Antibody Fv design against UPF0250 protein DKW60_18310

The starting design is an antibody Fv: VH: QVQLQQSGPELVRPGVSVKISCKGSGYDSEDEEMHWVKQSHAESLEWIGVIDLDDGNTNYNQKFKDKATMTVDISSSTAYLELARLTSEDSAIYYCARYNIYYYRLDYWGQGTLVTVSS VL: DIVMTQTPKFLLVSAGDKVTITCKASQSILKPVTWYQQKPGQSPKLLIYYAKRRFTGVPDRFTGSGYGTDFTFTISTVQAEDLAVYFCQQQFSKPATFGGGTKVEIK

Its target is UPF0250 protein DKW60_18310: MSEEQESLIDFPCDFMIKAMGKTDSDFHQNVVEIGHRHDPKFDVTRIVARESKNGTYTSLSVTVYAESKPHLDKIYQDLFDNEHVLWAL

Predicted structure:
């Protein structure tokens, strides 16, 4: 999370992260697991998936309940470290 | 593998326009954007803008909004950069580069087109 | 516009030395920073994207790291063929601005 985004955020809040991965991979499953790890309220309603034109790639709009900047940064770090997450913003 | 072939060098007089081409091959069908970059000297790269290769939608660096026009011919896989009302400040190497939105990277670059504006 | 302040501007090193180049963003960005190598007479070539990921075929001696404002590119054991200008670029927001470049020479 950028410093400018952090300065505009009042924690705790629901925060949306957009992630990209390959459709035919463990991407979706891994993002769900990261959500559950960091947000006890996390469930399937917090993810909206959209596929690319030919279905090769999937974007996930993932809403997490972020308690603080360090909490949100930890969620981003788990996403950044996952081999199936091409990017998260 | 993606390959980008640009048109050859241009030597032009001030005040005219030039149109640079960038022909792509080896795209996967999911690649959607072409970026243009100006290199005025060895340590000066400037982002000009991006054009969506599927629908021609553009986003320009405001600095280049009145100088540059990007278009695409989808049937020939060719992107174009037109530079208007050239001055000596427009003398540079101009690159096209394919942006892979799924990996968030400019992964393949054309060989560059040298534009020289004579005084 | 986000300014990418790249340092140093110039390095003269011996083969086998470690090279470290930094880029500092004028505002916090997440991670989408890329690093390019431009050898004399060539177009830029992607080495590192998303701050830390090596592009296909890039040797292990090239690494990247960073998050937020401070991004680092490293050549662990520089080789003669690494003579080039290196650039960072942020891809967080448009315009996707470049750093001012670092010229690396091998003595």
């Amino acid at each position: 999370m950028s410093e400018e985004q952090e300065s505009l955020i009042d924690f705790p809040c629901d925060f949306m992260i957009k992630a990209m991965g390959k459709t035919d991979s463990d991407f979706h499953q891994n993002v769900v697991e990261i959500g559950h790890r960091h947000d006890p309220k996390f469930d399937v309603t917090r993810i909206v998936a959209r596929e690319s034109k030919n279905g090769t790639y999937t974007s996930l709009s993932v809403t997490v309940y972020a308690e603080s900047k360090p909490h949100l940064d930890k969620i981003y770090q788990d996403l950044f470290d996952n081999e199936h997450v091409l990017w998260a913003l | 593998q993606v390959q980008l072939q640009q048109s050859g060098p241009e030597l032009v007089r001030p005040g005219v326009s030039v149109k640079i081409s960038c022909k792509g091959s080896g795209y996967d069908s999911e690649d959607e954007e072409m970026h243009w970059v100006k290199q005025s000297h060895a340590e000066s790269l400037e982002w000009i803008g991006v054009i969506d290769l599927d629908d021609g939608n553009t986003n320009y660096n405001q600095k280049f909004k009145d100088k540059a026009t990007m278009t695409v011919d989808i049937s020939s896989s060719t992107a174009y950069l037109e530079l208007a009302r050239l001055t000596s400040e427009d003398s540079a190497i101009y690159y096209c580069a394919r942006y892979n939105i799924y990996y968030y990277r400019l992964d393949y670059w054309g060989q560059g087109t040298l534009v020289t504006v004579s005084s | 516009d986000i300014v990418m302040t790249q340092t140093p501007k110039f390095l003269l090193v011996s083969a086998g030395d470690k090279v470290t180049i930094t880029c500092k963003a004028s505002q916090s960005i997440l991670k989408p920073v890329t690093w390019y190598q431009q050898k004399p007479g060539q177009s830029p070539k992607l080495l590192i994207y998303y701050a830390k990921r090596r592009f296909t075929g890039v040797p292990d001696r090239f690494t990247g790291s960073g998050y937020g404002t401070d991004f680092t590119f490293t050549i662990s054991t520089v080789q003669a063929e690494d003579l080039a200008v290196y650039f960072c670029q942020q891809q967080f927001s448009k315009p996707a601005t470049f750093g001012g470049g670092t010229k690396v020479e091998i003595k």

Residues are numbered sequentially along each chain. All structures and effects on binding are computed, and none has been tested experimentally.

The Fv sits across a largely hydrophobic surface. Heavy-chain Tyr102, Tyr103 and Tyr104 in CDR-H3 cover strand residues, including target Tyr57 and Trp87, while heavy-chain Glu30 and Asp54 reach the target loop from Ser52 to Thr56. The light chain gathers around target Leu89 and the helix bearing target Phe80. This design is the first reference, and each improvement takes over that role.

Design 1. Does leucine in place of light-chain Pro32 raise binding? Prediction: no, it lowers it sharply. This CDR-L1 proline rests against target Leu89, and with leucine the Fv has no reliable placement. The spot may need a compact residue, or the loop shape that proline imposes.

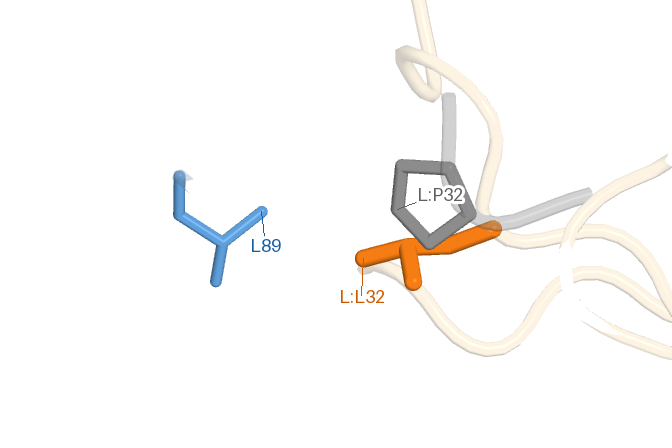
Leucine (new, orange) in place of light-chain Pro32 (old, gray), beside target Leu89 (blue). Each close-up shows one of several predicted models, with close polar atoms joined by dashes; only those that persist from model to model count as bonds in the text.

Design 2. Do threonines in place of heavy-chain Glu30 and light-chain Ile29, with tyrosine in place of light-chain Pro32, hurt binding? Prediction: yes, badly. In the reference, Glu30 hydrogen-bonds to target Ser52, Asn54 and Thr56, Pro32 meets target Leu89, and Ile29 makes no lasting contact. No dependable complex forms, and the blame cannot be divided among the replacements.

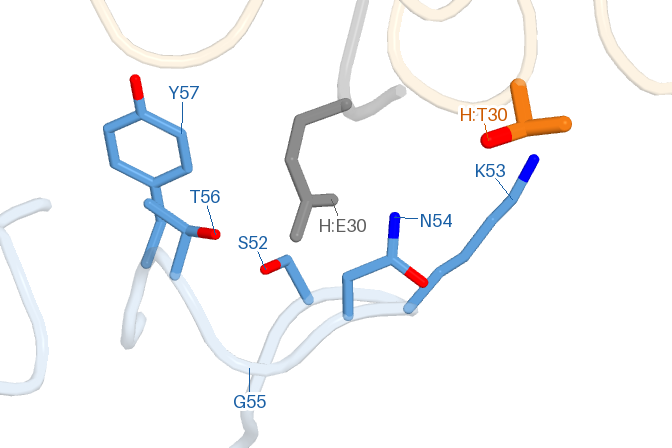
Threonine in place of heavy-chain Glu30, overlaid on the earlier pose beside target Ser52 through Tyr57.

Design 3. What is tyrosine in place of light-chain Arg53 likely to do to binding? Prediction: diminish it greatly. This CDR-L2 arginine hydrogen-bonds to the backbone of target Val85 and Leu86. With tyrosine the pose is uncertain, perhaps because a rigid ring cannot reproduce arginine's flexible reach and multiple hydrogen-bond donors.

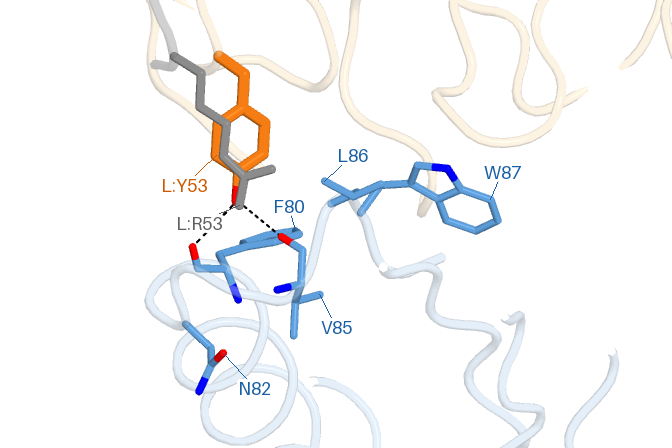
Tyrosine in place of light-chain Arg53, near target Phe80, Val85 and Leu86.

Design 4. Does binding rise with glutamate in place of heavy-chain Asp31, isoleucine in place of heavy-chain Met34 and leucine in place of light-chain Val33? Prediction: it does. None of these positions steadily touches the target before or after, and heavy-chain Glu30 loses packing against target Thr56 and Tyr57, so the contacts do not explain the gain. All three replacements enter the reference.

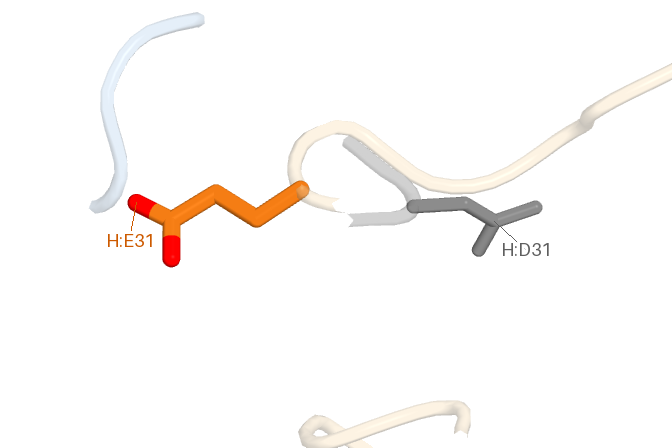
Glutamate in place of heavy-chain Asp31, with no target residue close enough to draw.

Design 5. Is binding harmed by leucine in place of heavy-chain Tyr103, lysine in place of heavy-chain Tyr104 and tyrosine in place of light-chain Arg53? Prediction: yes, severely. The original tyrosines cover target Tyr57, Leu86, Trp87 and Leu89, while the arginine holds the target backbone. The variant finds no convincing pose. Losing the arginine is already costly in design 3, so this says little about either CDR-H3 replacement.

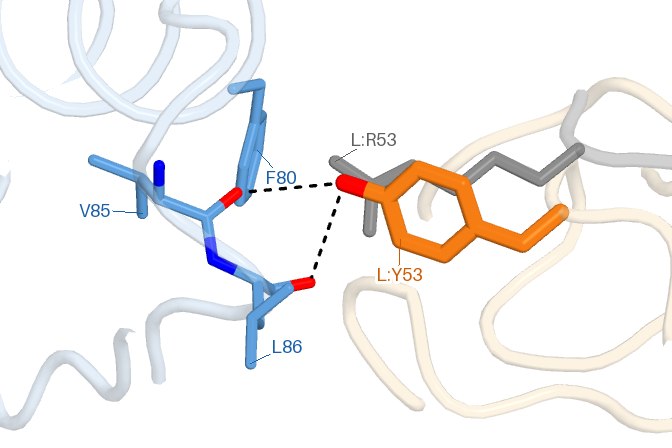
Tyrosine in place of light-chain Arg53, beside target Phe80, Val85 and Leu86.

Design 6. In the light chain, what are proline in place of Ser28, glutamate in place of Leu30 and aspartate in place of Tyr50 likely to do? Prediction: weaken binding greatly. Ser28 only grazes the target's N-terminus, but Leu30 lies against target Met1, Tyr76 and Leu89, and Tyr50 against target Phe80 and Trp87. No clear pose emerges, plausibly because carboxylates are costly to bury against hydrophobic side chains, though the proline may contribute.

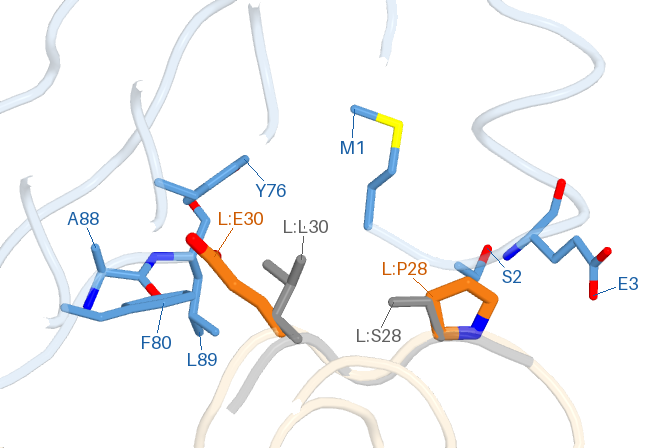
Glutamate and proline in place of light-chain Leu30 and Ser28, overlaid on the earlier pose near target Met1, Tyr76 and Leu89.

Design 7. Does tyrosine in place of light-chain Arg53, alone on the current reference, raise binding? Prediction: no, it lowers it. The ring only brushes target Phe80, Val85 and Leu86, and arginine's backbone hydrogen bonds vanish. Light-chain Lys52 gains a bond to the backbone of target Phe80, apparently too little to compensate.

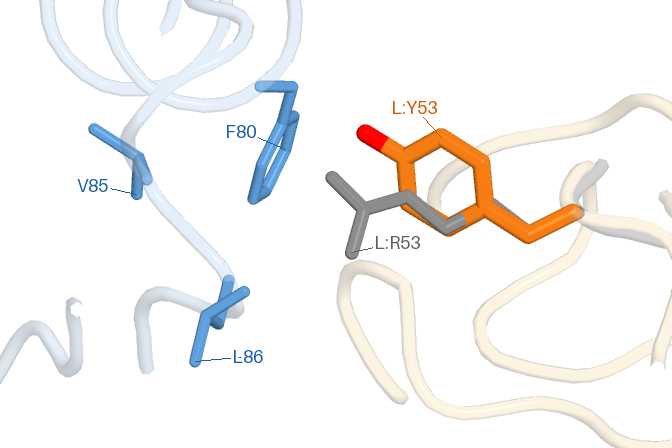
Tyrosine in place of light-chain Arg53, with target Phe80, Val85 and Leu86.

Design 8. Before arginine in place of light-chain Tyr50 goes on an order sheet, does it hurt binding? Prediction: yes, binding suffers heavily. This CDR-L2 tyrosine lies on target Phe80 and Trp87 and hydrogen-bonds to the backbone of target Ala88. Arginine leaves the placement unresolved, suggesting that this aromatic patch accommodates charge poorly.

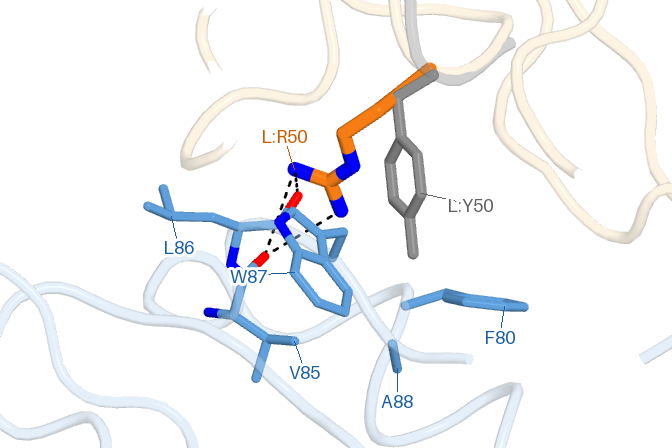
Arginine in place of light-chain Tyr50, near target Phe80, Trp87 and Ala88.

Design 9. What is leucine in place of heavy-chain Glu30 likely to do to binding? Prediction: diminish it. From CDR-H1, glutamate hydrogen-bonds to target Ser52 and Thr56 and to the backbone of target Lys53, Asn54 and Thr56. Leucine's side chain cannot accept such bonds and makes no steady contact. New packing of heavy-chain Glu31 against target Lys53 seems a poor exchange.

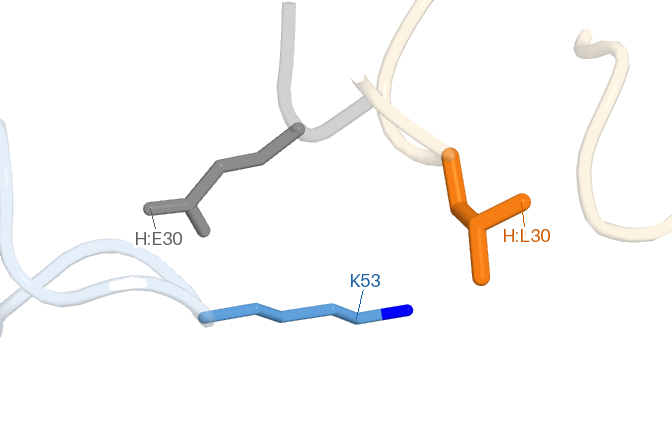
Leucine in place of heavy-chain Glu30 near target Lys53, with the old binder overlaid on the new pose.

Design 10. Does binding improve with glutamate in place of heavy-chain Tyr102, glycine in place of light-chain Ser28 and histidine in place of light-chain Tyr50? Prediction: no, it falls steeply. Tyr102 nestles against target Met20, Ser52 and Tyr57, Tyr50 covers the aromatic patch, and Ser28 is peripheral. The variant has no trustworthy pose, possibly because two packing sites become more polar at once.

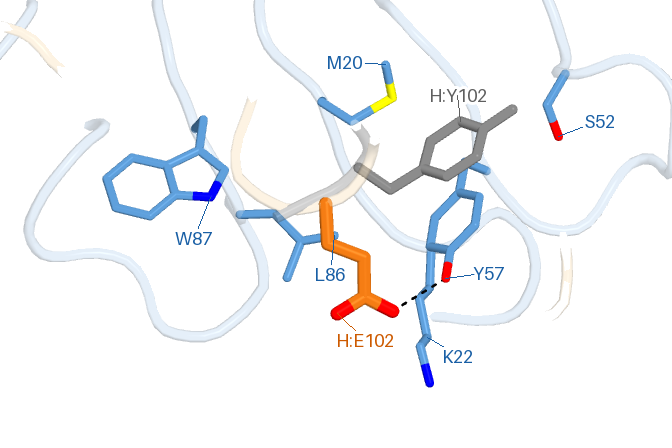
Glutamate in place of heavy-chain Tyr102, near target Met20, Ser52 and Tyr57.

Design 11. Does binding suffer with asparagine in place of heavy-chain Tyr102, glycine in place of heavy-chain Tyr104 and leucine in place of light-chain Tyr50? Prediction: yes, greatly. All three tyrosines contact target Trp87, through side chain or backbone, and without them the Fv cannot be placed reliably. Lost packing surface is a likely cause, although no single replacement is isolated.

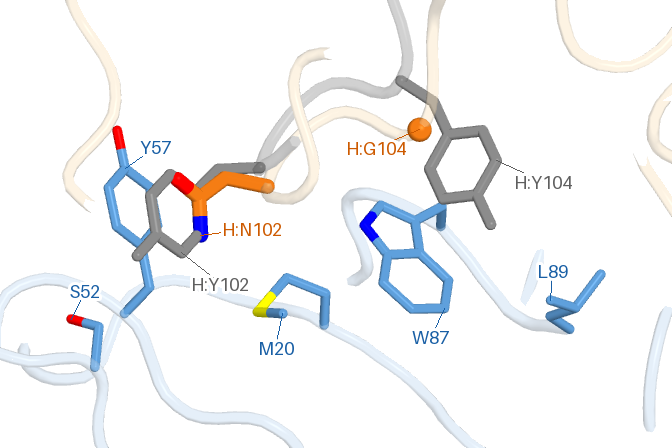
Asparagine and glycine in place of heavy-chain Tyr102 and Tyr104, near target Met20, Tyr57, Trp87 and Leu89.

Design 12. What is the likely effect of lysine in place of heavy-chain Tyr104, glutamate in place of light-chain Lys94 and valine in place of light-chain Pro95? Prediction: enhanced binding. Lysine keeps tyrosine's packing against target Trp87 and Leu89, presumably through its hydrocarbon stem. Neither CDR-L3 position holds a contact before or after, while light-chain Ser28 gains one with target Met1. The credit belongs to the set, which joins the reference.

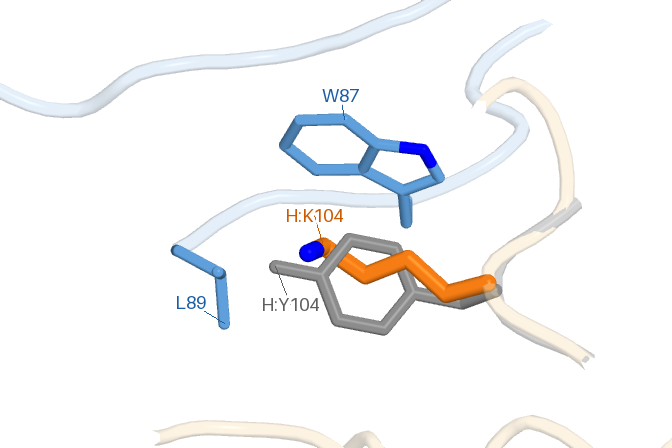
Lysine in place of heavy-chain Tyr104, beside target Trp87 and Leu89.

Design 13. Does methionine in place of light-chain Tyr50 raise binding? Prediction: it does. Methionine gives up the hydrogen bond to target Ala88 but still covers target Phe80 and Trp87. Light-chain Leu30 and Arg53 gain contacts with target Phe80, and light-chain Tyr67 with target Asp73, while light-chain Ser28 loses target Met1. A flexible, nonpolar side chain may let its neighbors settle against the helix. The reference now carries methionine.

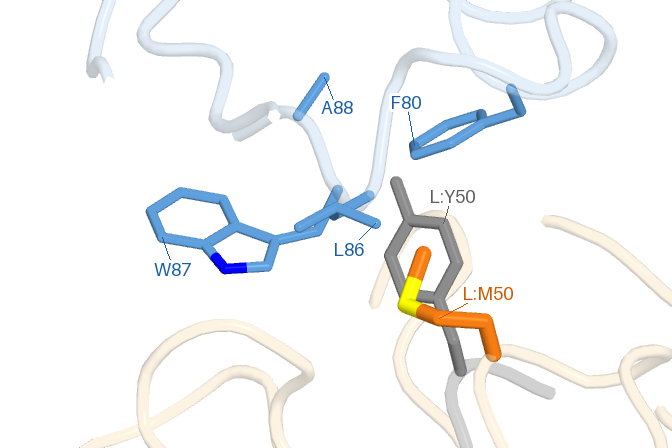
Methionine in place of light-chain Tyr50, near target Phe80, Trp87 and Ala88.

Design 14. Does leucine in place of heavy-chain Tyr103 hurt binding? Prediction: yes, severely. Leucine still touches target Tyr57 and Leu86, but heavy-chain Ile101 loses its backbone hydrogen bond to target Trp87. Heavy-chain Ser29 and Glu30 gain contacts with target Asn54 and Thr56, respectively, without rescuing the design. The ring may help hold CDR-H3 against the target strand.

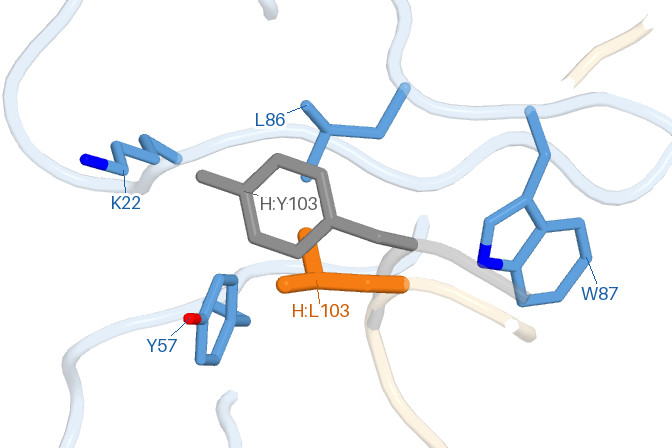
Leucine in place of heavy-chain Tyr103, near target Tyr57, Leu86 and Trp87.

Design 15. What is isoleucine in place of heavy-chain Tyr102 likely to do to binding? Prediction: diminish it sharply. Tyrosine spans target Met20, Ser52 and Tyr57 while its backbone bonds to target Trp87. Isoleucine yields no settled pose, suggesting that hydrophobicity without the ring's shape and reach is insufficient.

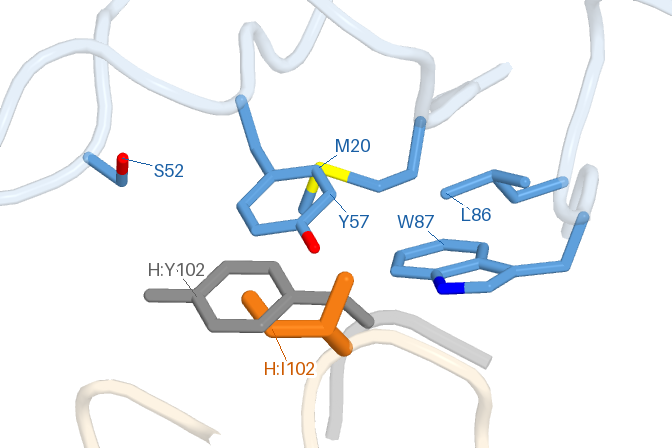
Isoleucine in place of heavy-chain Tyr102, near target Met20, Ser52, Tyr57 and Trp87.

Design 16. In the light chain, do tyrosine in place of Ser28, tryptophan in place of Lys31 and leucine in place of Lys52 raise binding? Prediction: no, they lower it. Tyrosine trades target Glu3 for Met1 and Ser2, and tryptophan reaches target Tyr76 and Gln77 as well as Phe80. Leucine touches target Phe80 but forfeits the salt bridge to target Asp81, and light-chain Leu30 and Tyr67 lose some helix contacts. These losses may outweigh the added packing.

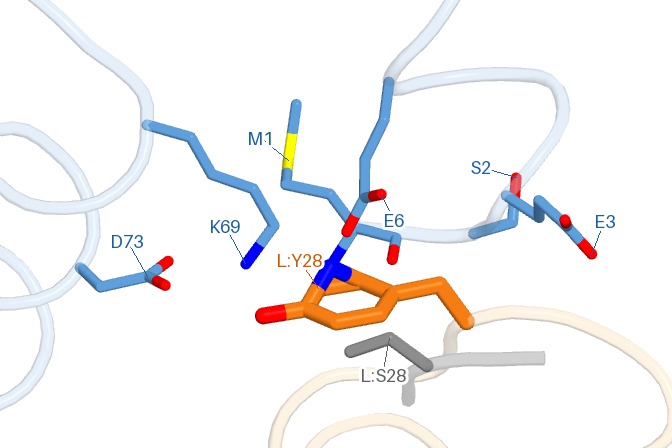
Tyrosine in place of light-chain Ser28, near target Met1, Ser2 and Glu3.

The best overall is design 13, predicted to bind far better than the start, with a confidently modeled interface. It carries heavy-chain Glu31, Ile34 and Lys104, and light-chain Leu33, Met50, Glu94 and Val95.

Its sequence is: VH: QVQLQQSGPELVRPGVSVKISCKGSGYDSEEEEIHWVKQSHAESLEWIGVIDLDDGNTNYNQKFKDKATMTVDISSSTAYLELARLTSEDSAIYYCARYNIYYKRLDYWGQGTLVTVSS VL: DIVMTQTPKFLLVSAGDKVTITCKASQSILKPLTWYQQKPGQSPKLLIYMAKRRFTGVPDRFTGSGYGTDFTFTISTVQAEDLAVYFCQQQFSEVATFGGGTKVEIK

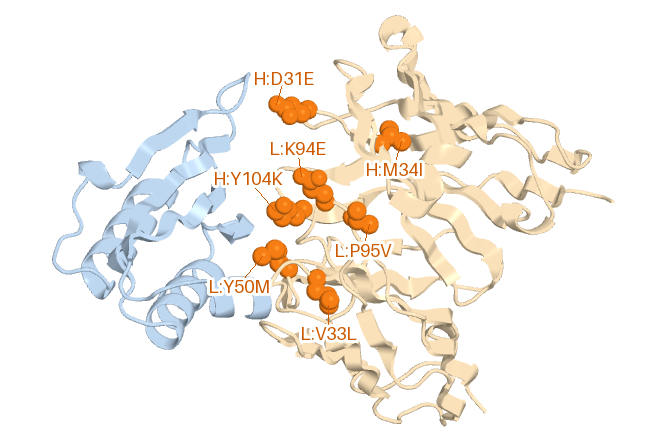
The final complex, with the target pale blue, the binder pale orange and side chains changed from the start as orange spheres.

In the heavy chain, the predictions favor tyrosines at 102 and 103 around target Tyr57, with CDR-H3 backbone bonds to target Trp87. They also favor a hydrogen-bond acceptor, glutamate, at 30 for the target loop. Position 104 can cover target Trp87 and Leu89 with either tyrosine or lysine.

In the light chain, they favor proline at 32 against target Leu89, flexible, nonpolar methionine at 50 on the aromatic patch, and arginine at 53 for the target backbone. Keeping light-chain Leu30 hydrophobic and the light-chain Lys52 salt bridge intact also looks useful, though that evidence comes from combined replacements. The changes to avoid are charge at light-chain 50, branched aliphatic residues at heavy-chain 102 or 103, and trading established polar contacts for hydrophobic bulk.